The target is the bacterial toxin HigB-1.

Target sequence: MAIKSFSHKGLKKFYENGDESGLNSNHTNAIGKILDFIDGSHHPKDLKAIFQRKFSEKKGSGSGVYSIEVNGNWRITFQIVDDGAIFLDYLDYHGKKIKSR

Starting minibinder sequence: MSSREVAEKIKKIHAEEAKNYSPDNPQMIVIGNFIEKILKDKEATDEEIFKSLKRLYLIIKRQAPKLAEKLRKSELGDFIKKLEQ

This is the structural model for those sequences.
Amino acid sequence: MAIKSFSHKGLKKFYENGDESGLNSNHTNAIGKILDFIDGSHHPKDLKAIFQRKFSEKKGSGSGVYSIEVNGNWRITFQIVDDGAIFLDYLDYHGKKIKSR
Amino acid sequence: MSSREVAEKIKKIHAEEAKNYSPDNPQMIVIGNFIEKILKDKEATDEEIFKSLKRLYLIIKRQAPKLAEKLRKSELGDFIKKLEQ
């Protein structure tokens, strides 16, 4: 599915150019793989199959909000609308509710 | 050589490399899906395809380093060098 927008500037630079300067260098290989599979997936089920327990959908506050674990508490979060992924973010998840936009 | 012609050649090289993997190999599937996405867009300009090829090459380097080496050593080597800039 097409990645259409980012909420995190460092993630955007990394996605577009391979520029790691806005990210933790220890995470960039994992982040890269996550972005690659979002790009090459047709449906959230594809991501669930690949990432299994690391993939989750948040139902409480925003339908269609998804999360993929990078490391421990760190997540890539995003929404899927039509066939596009939007509002890609990279944040330290510590029991936080993931908000829909 | 146009960016669309390069995408077509990458499709062929990817298909040959994919024979070395299980049909269910997720890395080769992701690369294949991205190539098809590029080629299905009839309205894309050469500049838009070139940008998509830059992204594709980043994916290939991460997911399939042997394929990246094949591309660099192929007739596409000079074009691949442009994608790295």

All structures here come from computer models, and the effects on binding are predicted from those modelled interfaces rather than measured.

## Step 1: Q27V/K37N/Q63L

In the starting binder, Gln27 grazes target Phe37, Lys37 forms a salt bridge and a backbone hydrogen bond with target Asp39, and Gln63 hydrogen-bonds to target Asp36 while resting on Phe37. What happens when Q27V/K37N/Q63L replaces all three?

The variant scores far below the start, which remains the incumbent, the best design so far. It has no reliable modelled pose. Losing polar partners for both aspartates is a plausible cause, but the three effects cannot be separated.

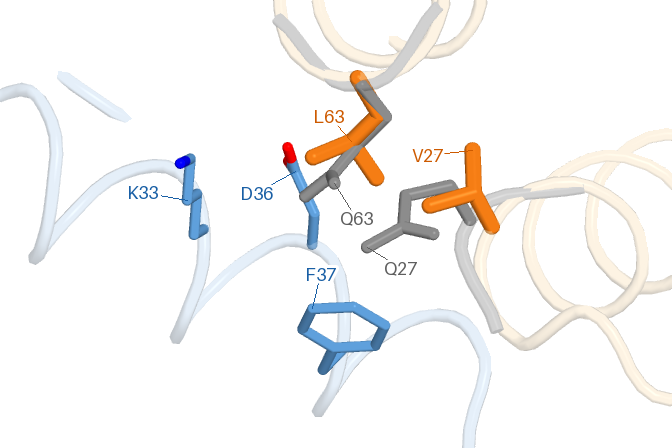
Q63L and Q27V near target Lys33, Asp36 and Phe37, with old side chains in gray, new ones in orange and target residues in blue. These views use one predicted model apiece and draw its polar contacts as dashes; the text follows the consensus of the predictions, so the two can differ.

## Step 2: N33H

Asn33, on binder helix 2, hydrogen-bonds to the backbone of target Gly40 and lies against His42. Can histidine do the same job in N33H?

This replacement is expected to reduce affinity, so Asn33 stays. The binder's placement becomes uncertain, perhaps because a rigid ring cannot offer a hydrogen bond from the same spot as the smaller amide.

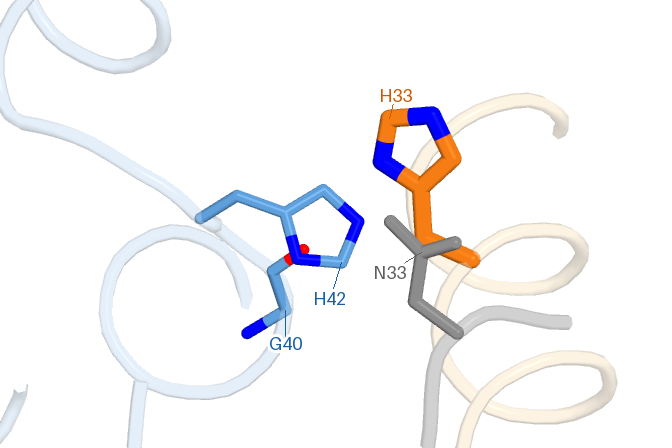
N33H beside target Gly40 and His42.

## Step 3: I59H

On binder helix 3, Ile59 presses against target Asp36. Does a more polar neighbor, introduced by I59H, suit that acidic residue?

The design scores far below the incumbent, and no dependable pose emerges. One possibility is that this position needs nonpolar packing, which a flat, polar ring supplies poorly.

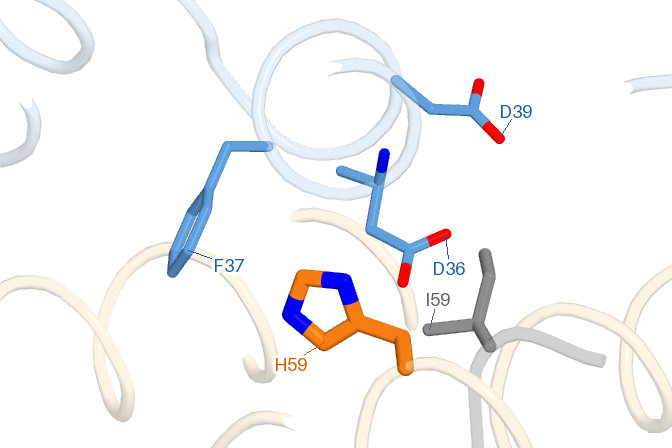
I59H with target Asp36, Phe37 and Asp39.

## Step 4: R62S

Binder Arg62 reaches from helix 3 across target Gly32 and Lys33 and forms a salt bridge with Asp36. How does the small, neutral serine of R62S compare?

A large reduction in affinity is expected. The modelled complex is too uncertain to give contacts, but serine has neither arginine's reach nor its charge, so it probably leaves this target helix less well held.

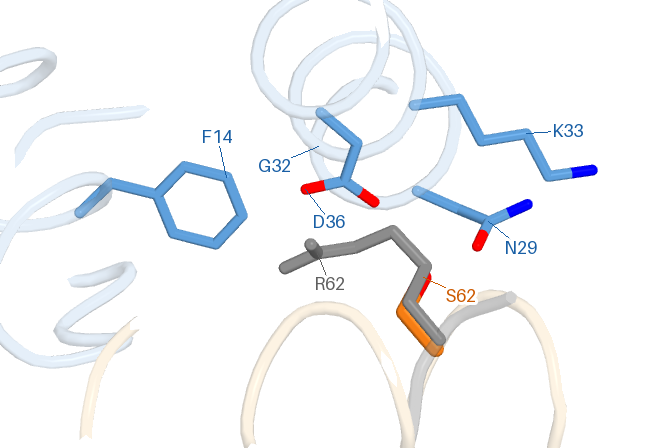
R62S, laid onto the earlier design's pose, near target Gly32, Lys33 and Asp36.

## Step 5: R55G/L58F/I59Q

Along binder helix 3, Arg55 touches target Tyr15 and pairs with Asp36 and Asp39, Leu58 skims the target from Tyr15 to Gly18, and Ile59 meets target Asp36. What does R55G/L58F/I59Q do to this face?

It scores below the incumbent and yields no trustworthy pose. Glycine removes a charge and tends to loosen helices, phenylalanine adds bulk, and glutamine makes a nonpolar site polar. Any of these could contribute.

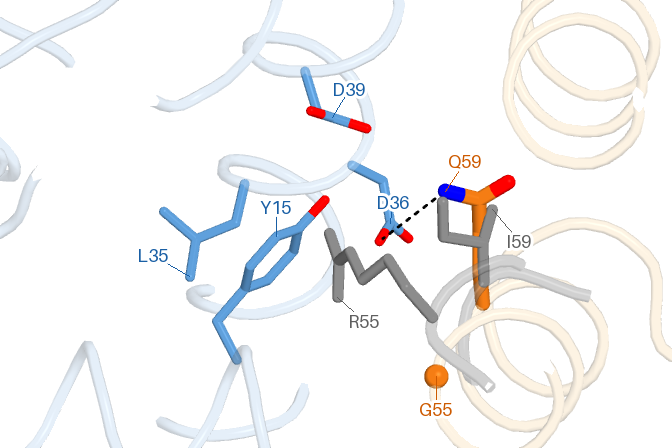
R55G and I59Q near target Tyr15, Asp36 and Asp39.

## Step 6: R62H

Binder Arg62 still lies along target Gly32 and Lys33 and pairs with Asp36. Can R62H, which offers a nitrogen-bearing ring, stand in for it?

Histidine is expected to reduce affinity sharply, again without a settled pose. It is shorter than arginine and mostly uncharged at neutral pH, so this result and the serine one both suggest a need for length and positive charge.

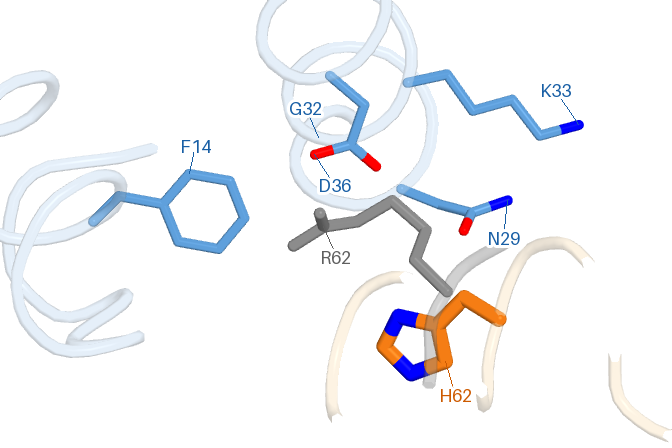
R62H facing target Gly32, Lys33 and Asp36.

## Step 7: K37R

Lys37, on binder helix 2, engages both the charge and the backbone of target Asp39. Does it matter if K37R trades one positive side chain for another?

It does: the variant scores far above the start and becomes the incumbent. Arg37 keeps both interactions with Asp39 and also touches target Ala2, while binder Asn33 loses its packing against Gly40 but keeps the hydrogen bond. Arginine's longer reach and broad, flat tip probably let it hold the aspartate while covering the target's N-terminus.

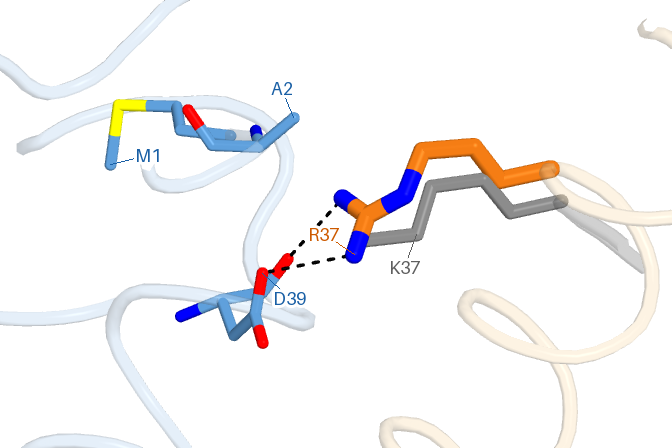
K37R with target Met1, Ala2 and Asp39.

## Step 8: L58H

In the new incumbent, binder Leu58 rests against target Asn17. What comes of giving that polar residue a polar partner through L58H?

The replacement is expected to reduce affinity and is set aside. His58 makes no consistent contact with the target, which suggests that leucine's modest packing is lost with no hydrogen bond to compensate.

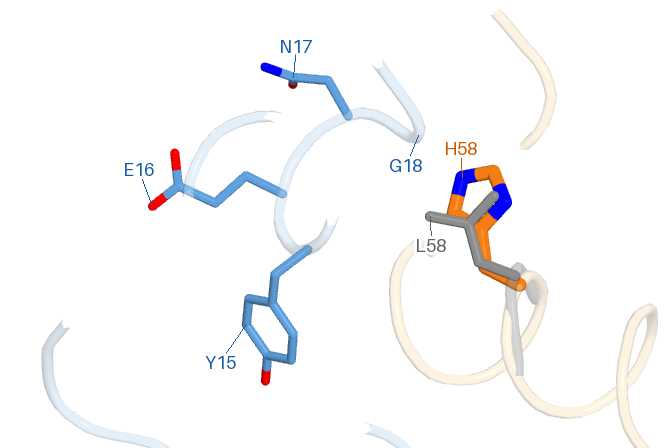
L58H beside target Tyr15, Glu16, Asn17 and Gly18.

## Step 9: N33S/F34W/L58V

Binder Asn33 now hydrogen-bonds to target His42 as well as the Gly40 backbone, while binder Phe34 and Leu58 lean on target Asp39 and Asn17, respectively. How does N33S/F34W/L58V fare, shrinking two side chains and enlarging one?

It scores far below the incumbent, and its position on the target is unresolved. Serine and valine may fall short of their partners, or tryptophan may crowd Asp39, but this step cannot tell which.

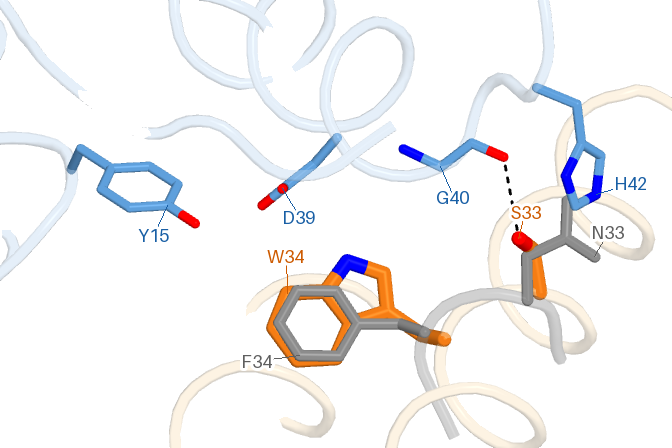
N33S and F34W near target Tyr15, Asp39, Gly40 and His42.

## Step 10: I59M

Binder Ile59 sits against target Asp36 with a stiff, branched side chain. What is the effect of I59M, which is also nonpolar but unbranched?

Methionine is expected to enhance affinity and joins Arg37 in the incumbent. Met59 still touches Asp36. Nearby, binder Arg62 gives up its packing against Asp36, keeps the salt bridge and gains a hydrogen bond to the backbone of target Gly32. A flexible nonpolar chain may fit more comfortably here and let its neighbor shift.

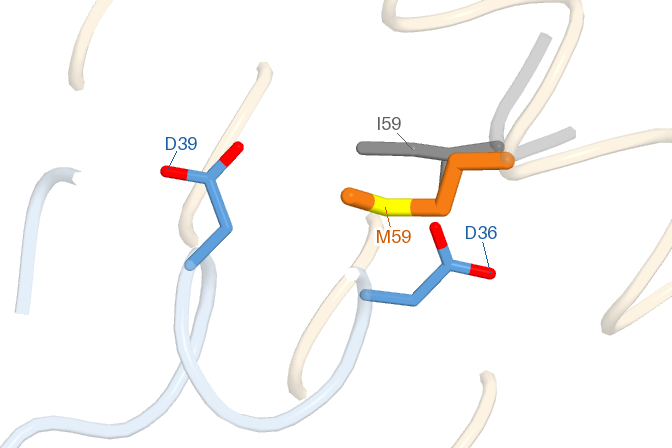
I59M next to target Asp36 and Asp39.

## Step 11: R37M

Binder Arg37 touches target Ala2 and holds Asp39 through a salt bridge and a backbone hydrogen bond. Is a long side chain without the charge, as in R37M, enough?

No, the design scores far below the incumbent. Met37 retains the Ala2 contact but loses both bonds to Asp39, pointing to those polar interactions as this position's main contribution.

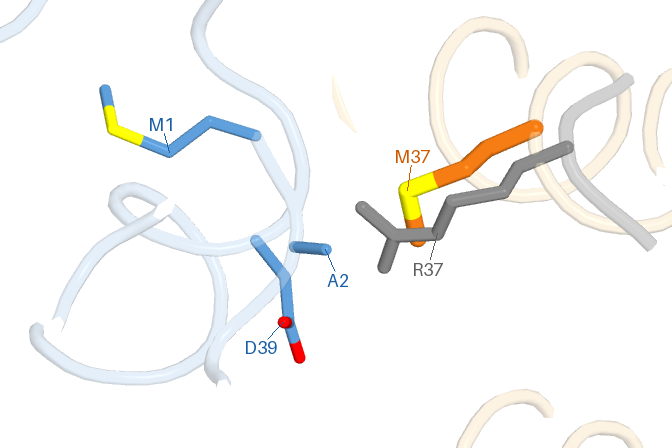
R37M with target Met1, Ala2 and Asp39.

## Step 12: Q27F

Gln27, on binder helix 2, now lies against target Phe37. What follows when Q27F puts one aromatic ring beside another?

Affinity is expected to fall, so Gln27 stays. Binder Phe27 touches the same target ring and picks up no other partner. The contacts do not explain the decline.

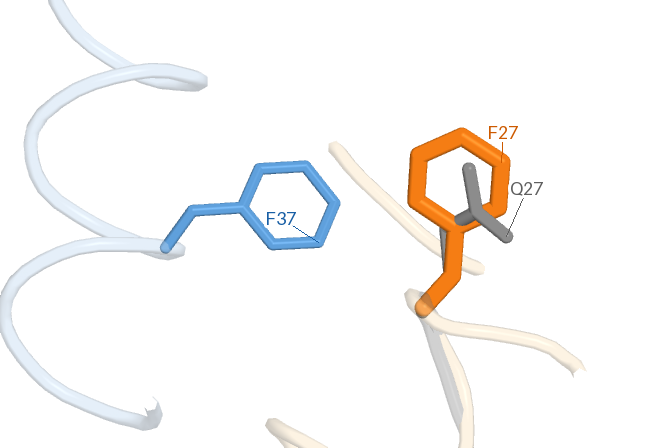
Q27F beside target Phe37.

## Step 13: Q63W

Gln63, on binder helix 3, hydrogen-bonds to target Asp36 and contacts Phe37. Tryptophan can also donate a hydrogen bond and has more surface, so how does Q63W do?

It scores far below the incumbent. Trp63 keeps those contacts and adds target Lys33, but binder Arg62 loses its hydrogen bond to Gly32 and settles back against Asp36. The bulky ring may disturb its neighbors, although the contacts alone hardly account for so large a drop.

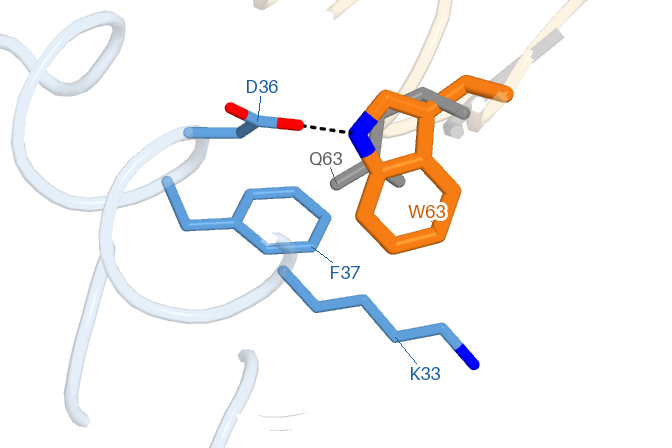
Q63W among target Lys33, Asp36 and Phe37.

## Step 14: P26L/N33S/Q63Y

Binder Pro26 rests on target Phe37, Asn33 bonds to target Gly40 and His42, and Gln63 bonds to target Asp36. Where does P26L/N33S/Q63Y leave the design?

The combination is expected to reduce affinity greatly, and it gives no convincing pose. Tyrosine may pose the same difficulty as tryptophan at position 63, though either accompanying replacement could share the blame.

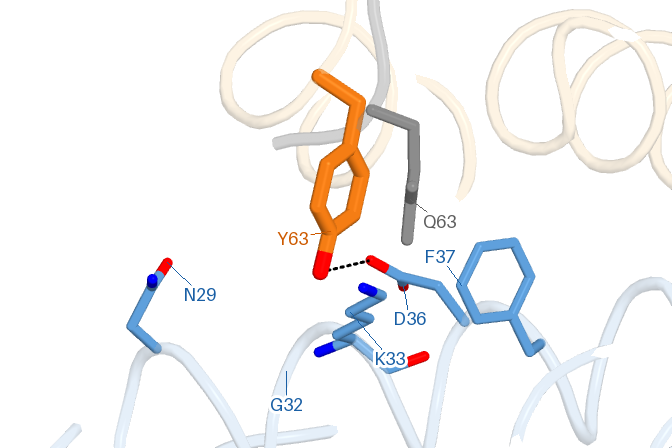
Q63Y near target Gly32, Lys33, Asp36 and Phe37.

## Step 15: R55A

Binder Arg55 lies against target Tyr15 and forms salt bridges with Asp36 and Asp39. What happens when R55A trims it to a methyl group?

The trimmed design scores below the incumbent. Ala55 only brushes target Tyr15 and Glu16. Binder Lys54 gains a contact with target Asn17, but binder Phe34 loses its contact with Asp39, and Arg62 its hydrogen bond to Gly32. The long arginine therefore seems to help seat the surrounding interface.

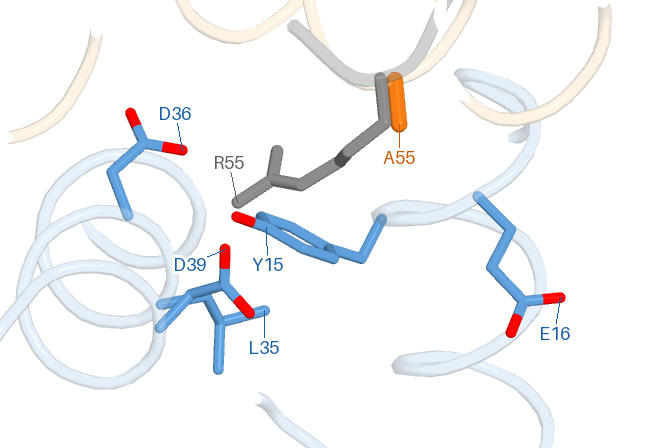
R55A with target Tyr15, Glu16, Asp36 and Asp39.

## Step 16: N33S

N33S has so far appeared only alongside other replacements. On its own, can serine maintain the hydrogen bonds from binder Asn33 to target Gly40 and His42?

The replacement is expected to reduce affinity and is dropped. Ser33 scarcely reaches either partner, probably because it is too short. Elsewhere, binder Phe34 parts from target Asp39, and binder Arg55 exchanges its Asp36 salt bridge for a hydrogen bond to target Tyr15.

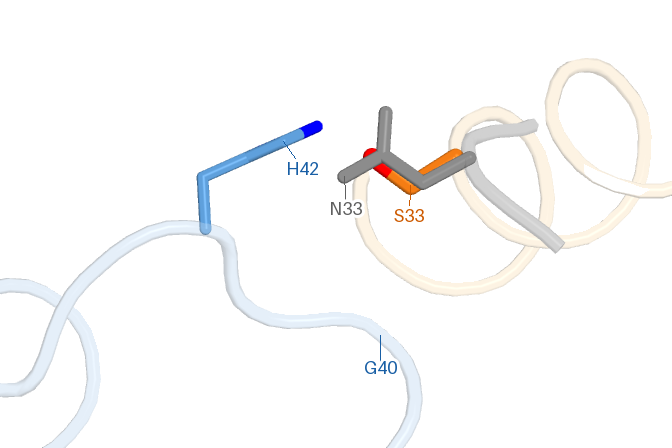
N33S beside target Gly40 and His42.

## Step 17: P26N

Pro26, early in binder helix 2, contacts target Phe37. Does anything change when P26N substitutes an amide for its ring?

The variant scores about level with the incumbent, which keeps Pro26. Asn26 touches target Ile50 as well as Phe37. Proline appears dispensable, but reaching an extra residue does not guarantee a gain.

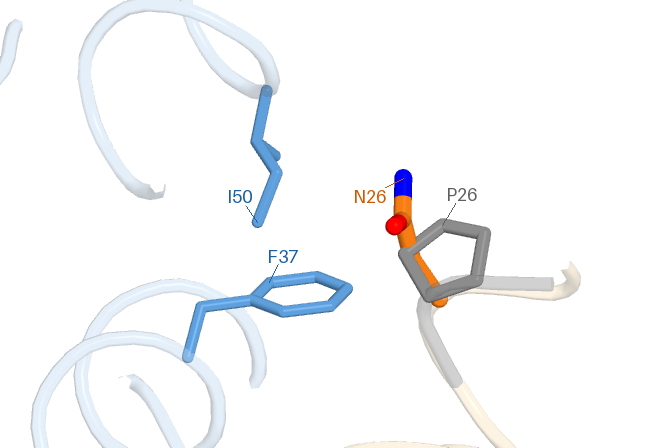
P26N near target Phe37 and Ile50.

## Step 18: P26K/V30I/F34I

On successive turns of binder helix 2, Pro26 touches target Phe37, Val30 touches target Phe37 and Gly40, and Phe34 touches target Asp39. What does reshaping this ridge with P26K/V30I/F34I bring?

Together the replacements are expected to enhance affinity, and all three are kept. Each retains its old target partners and adds one: Lys26 reaches Ile50, Ile30 reaches Asp36, and Ile34 reaches Gly40. Binder Arg55 gains contact with target Glu16 but loses both salt bridges, and binder Arg62 loses its hydrogen bond to Gly32. Closer packing along helix 2 may outweigh those losses, though no single replacement can be credited.

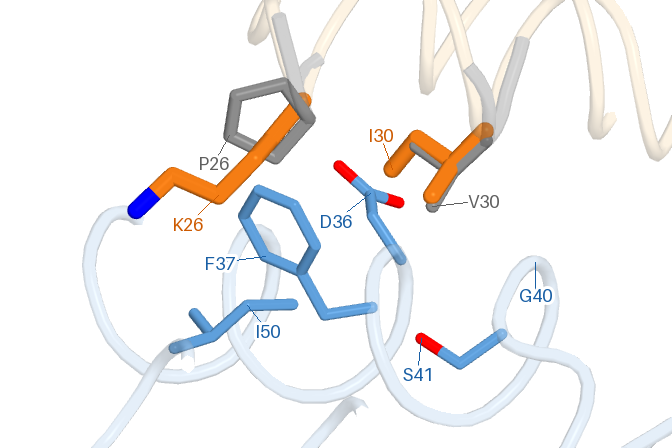
V30I and P26K with target Asp36, Phe37, Gly40 and Ile50.

## The resulting design

The best design overall carries P26K/V30I/F34I/K37R/I59M. It scores far above the start, and its interface is predicted with confidence.

Final sequence: MSSREVAEKIKKIHAEEAKNYSPDNKQMIIIGNIIERILKDKEATDEEIFKSLKRLYLMIKRQAPKLAEKLRKSELGDFIKKLEQ

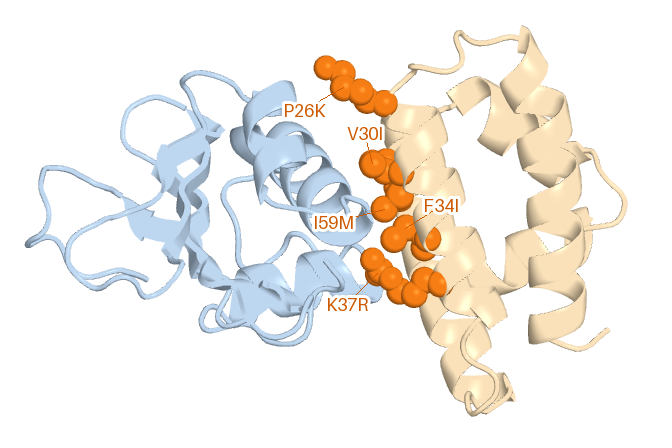
The whole final complex, with the target in pale blue, the binder in pale orange and the side chains that differ from the start as orange spheres.

The predictions favor a binder that lays two helices over the HigB-1 surface around Asp36, Phe37, Asp39 and Gly40, with an arginine for each aspartate. Binder Arg37 holds Asp39 and scores far above lysine or methionine, while binder Arg62 pairs with Asp36 and scores far above serine or histidine. Amides supply further hydrogen bonds, from binder Asn33 to the Gly40 backbone and from binder Gln63 to Asp36. Arginine is also preferred to alanine at binder position 55, where it ends up against target Tyr15 and Glu16, although its salt bridges appear expendable.

Around these polar anchors, the models favor nonpolar, nonaromatic packing from binder Met59 and Leu58, along with Ile30 and Ile34, whose support comes only as a set with Lys26. Position 26 appears tolerant of change. The changes to avoid are removing the charge at binder position 37 or 62, shortening 33 or 55, placing histidine at 33, 58 or 59, and putting a large aromatic ring at 27 or 63.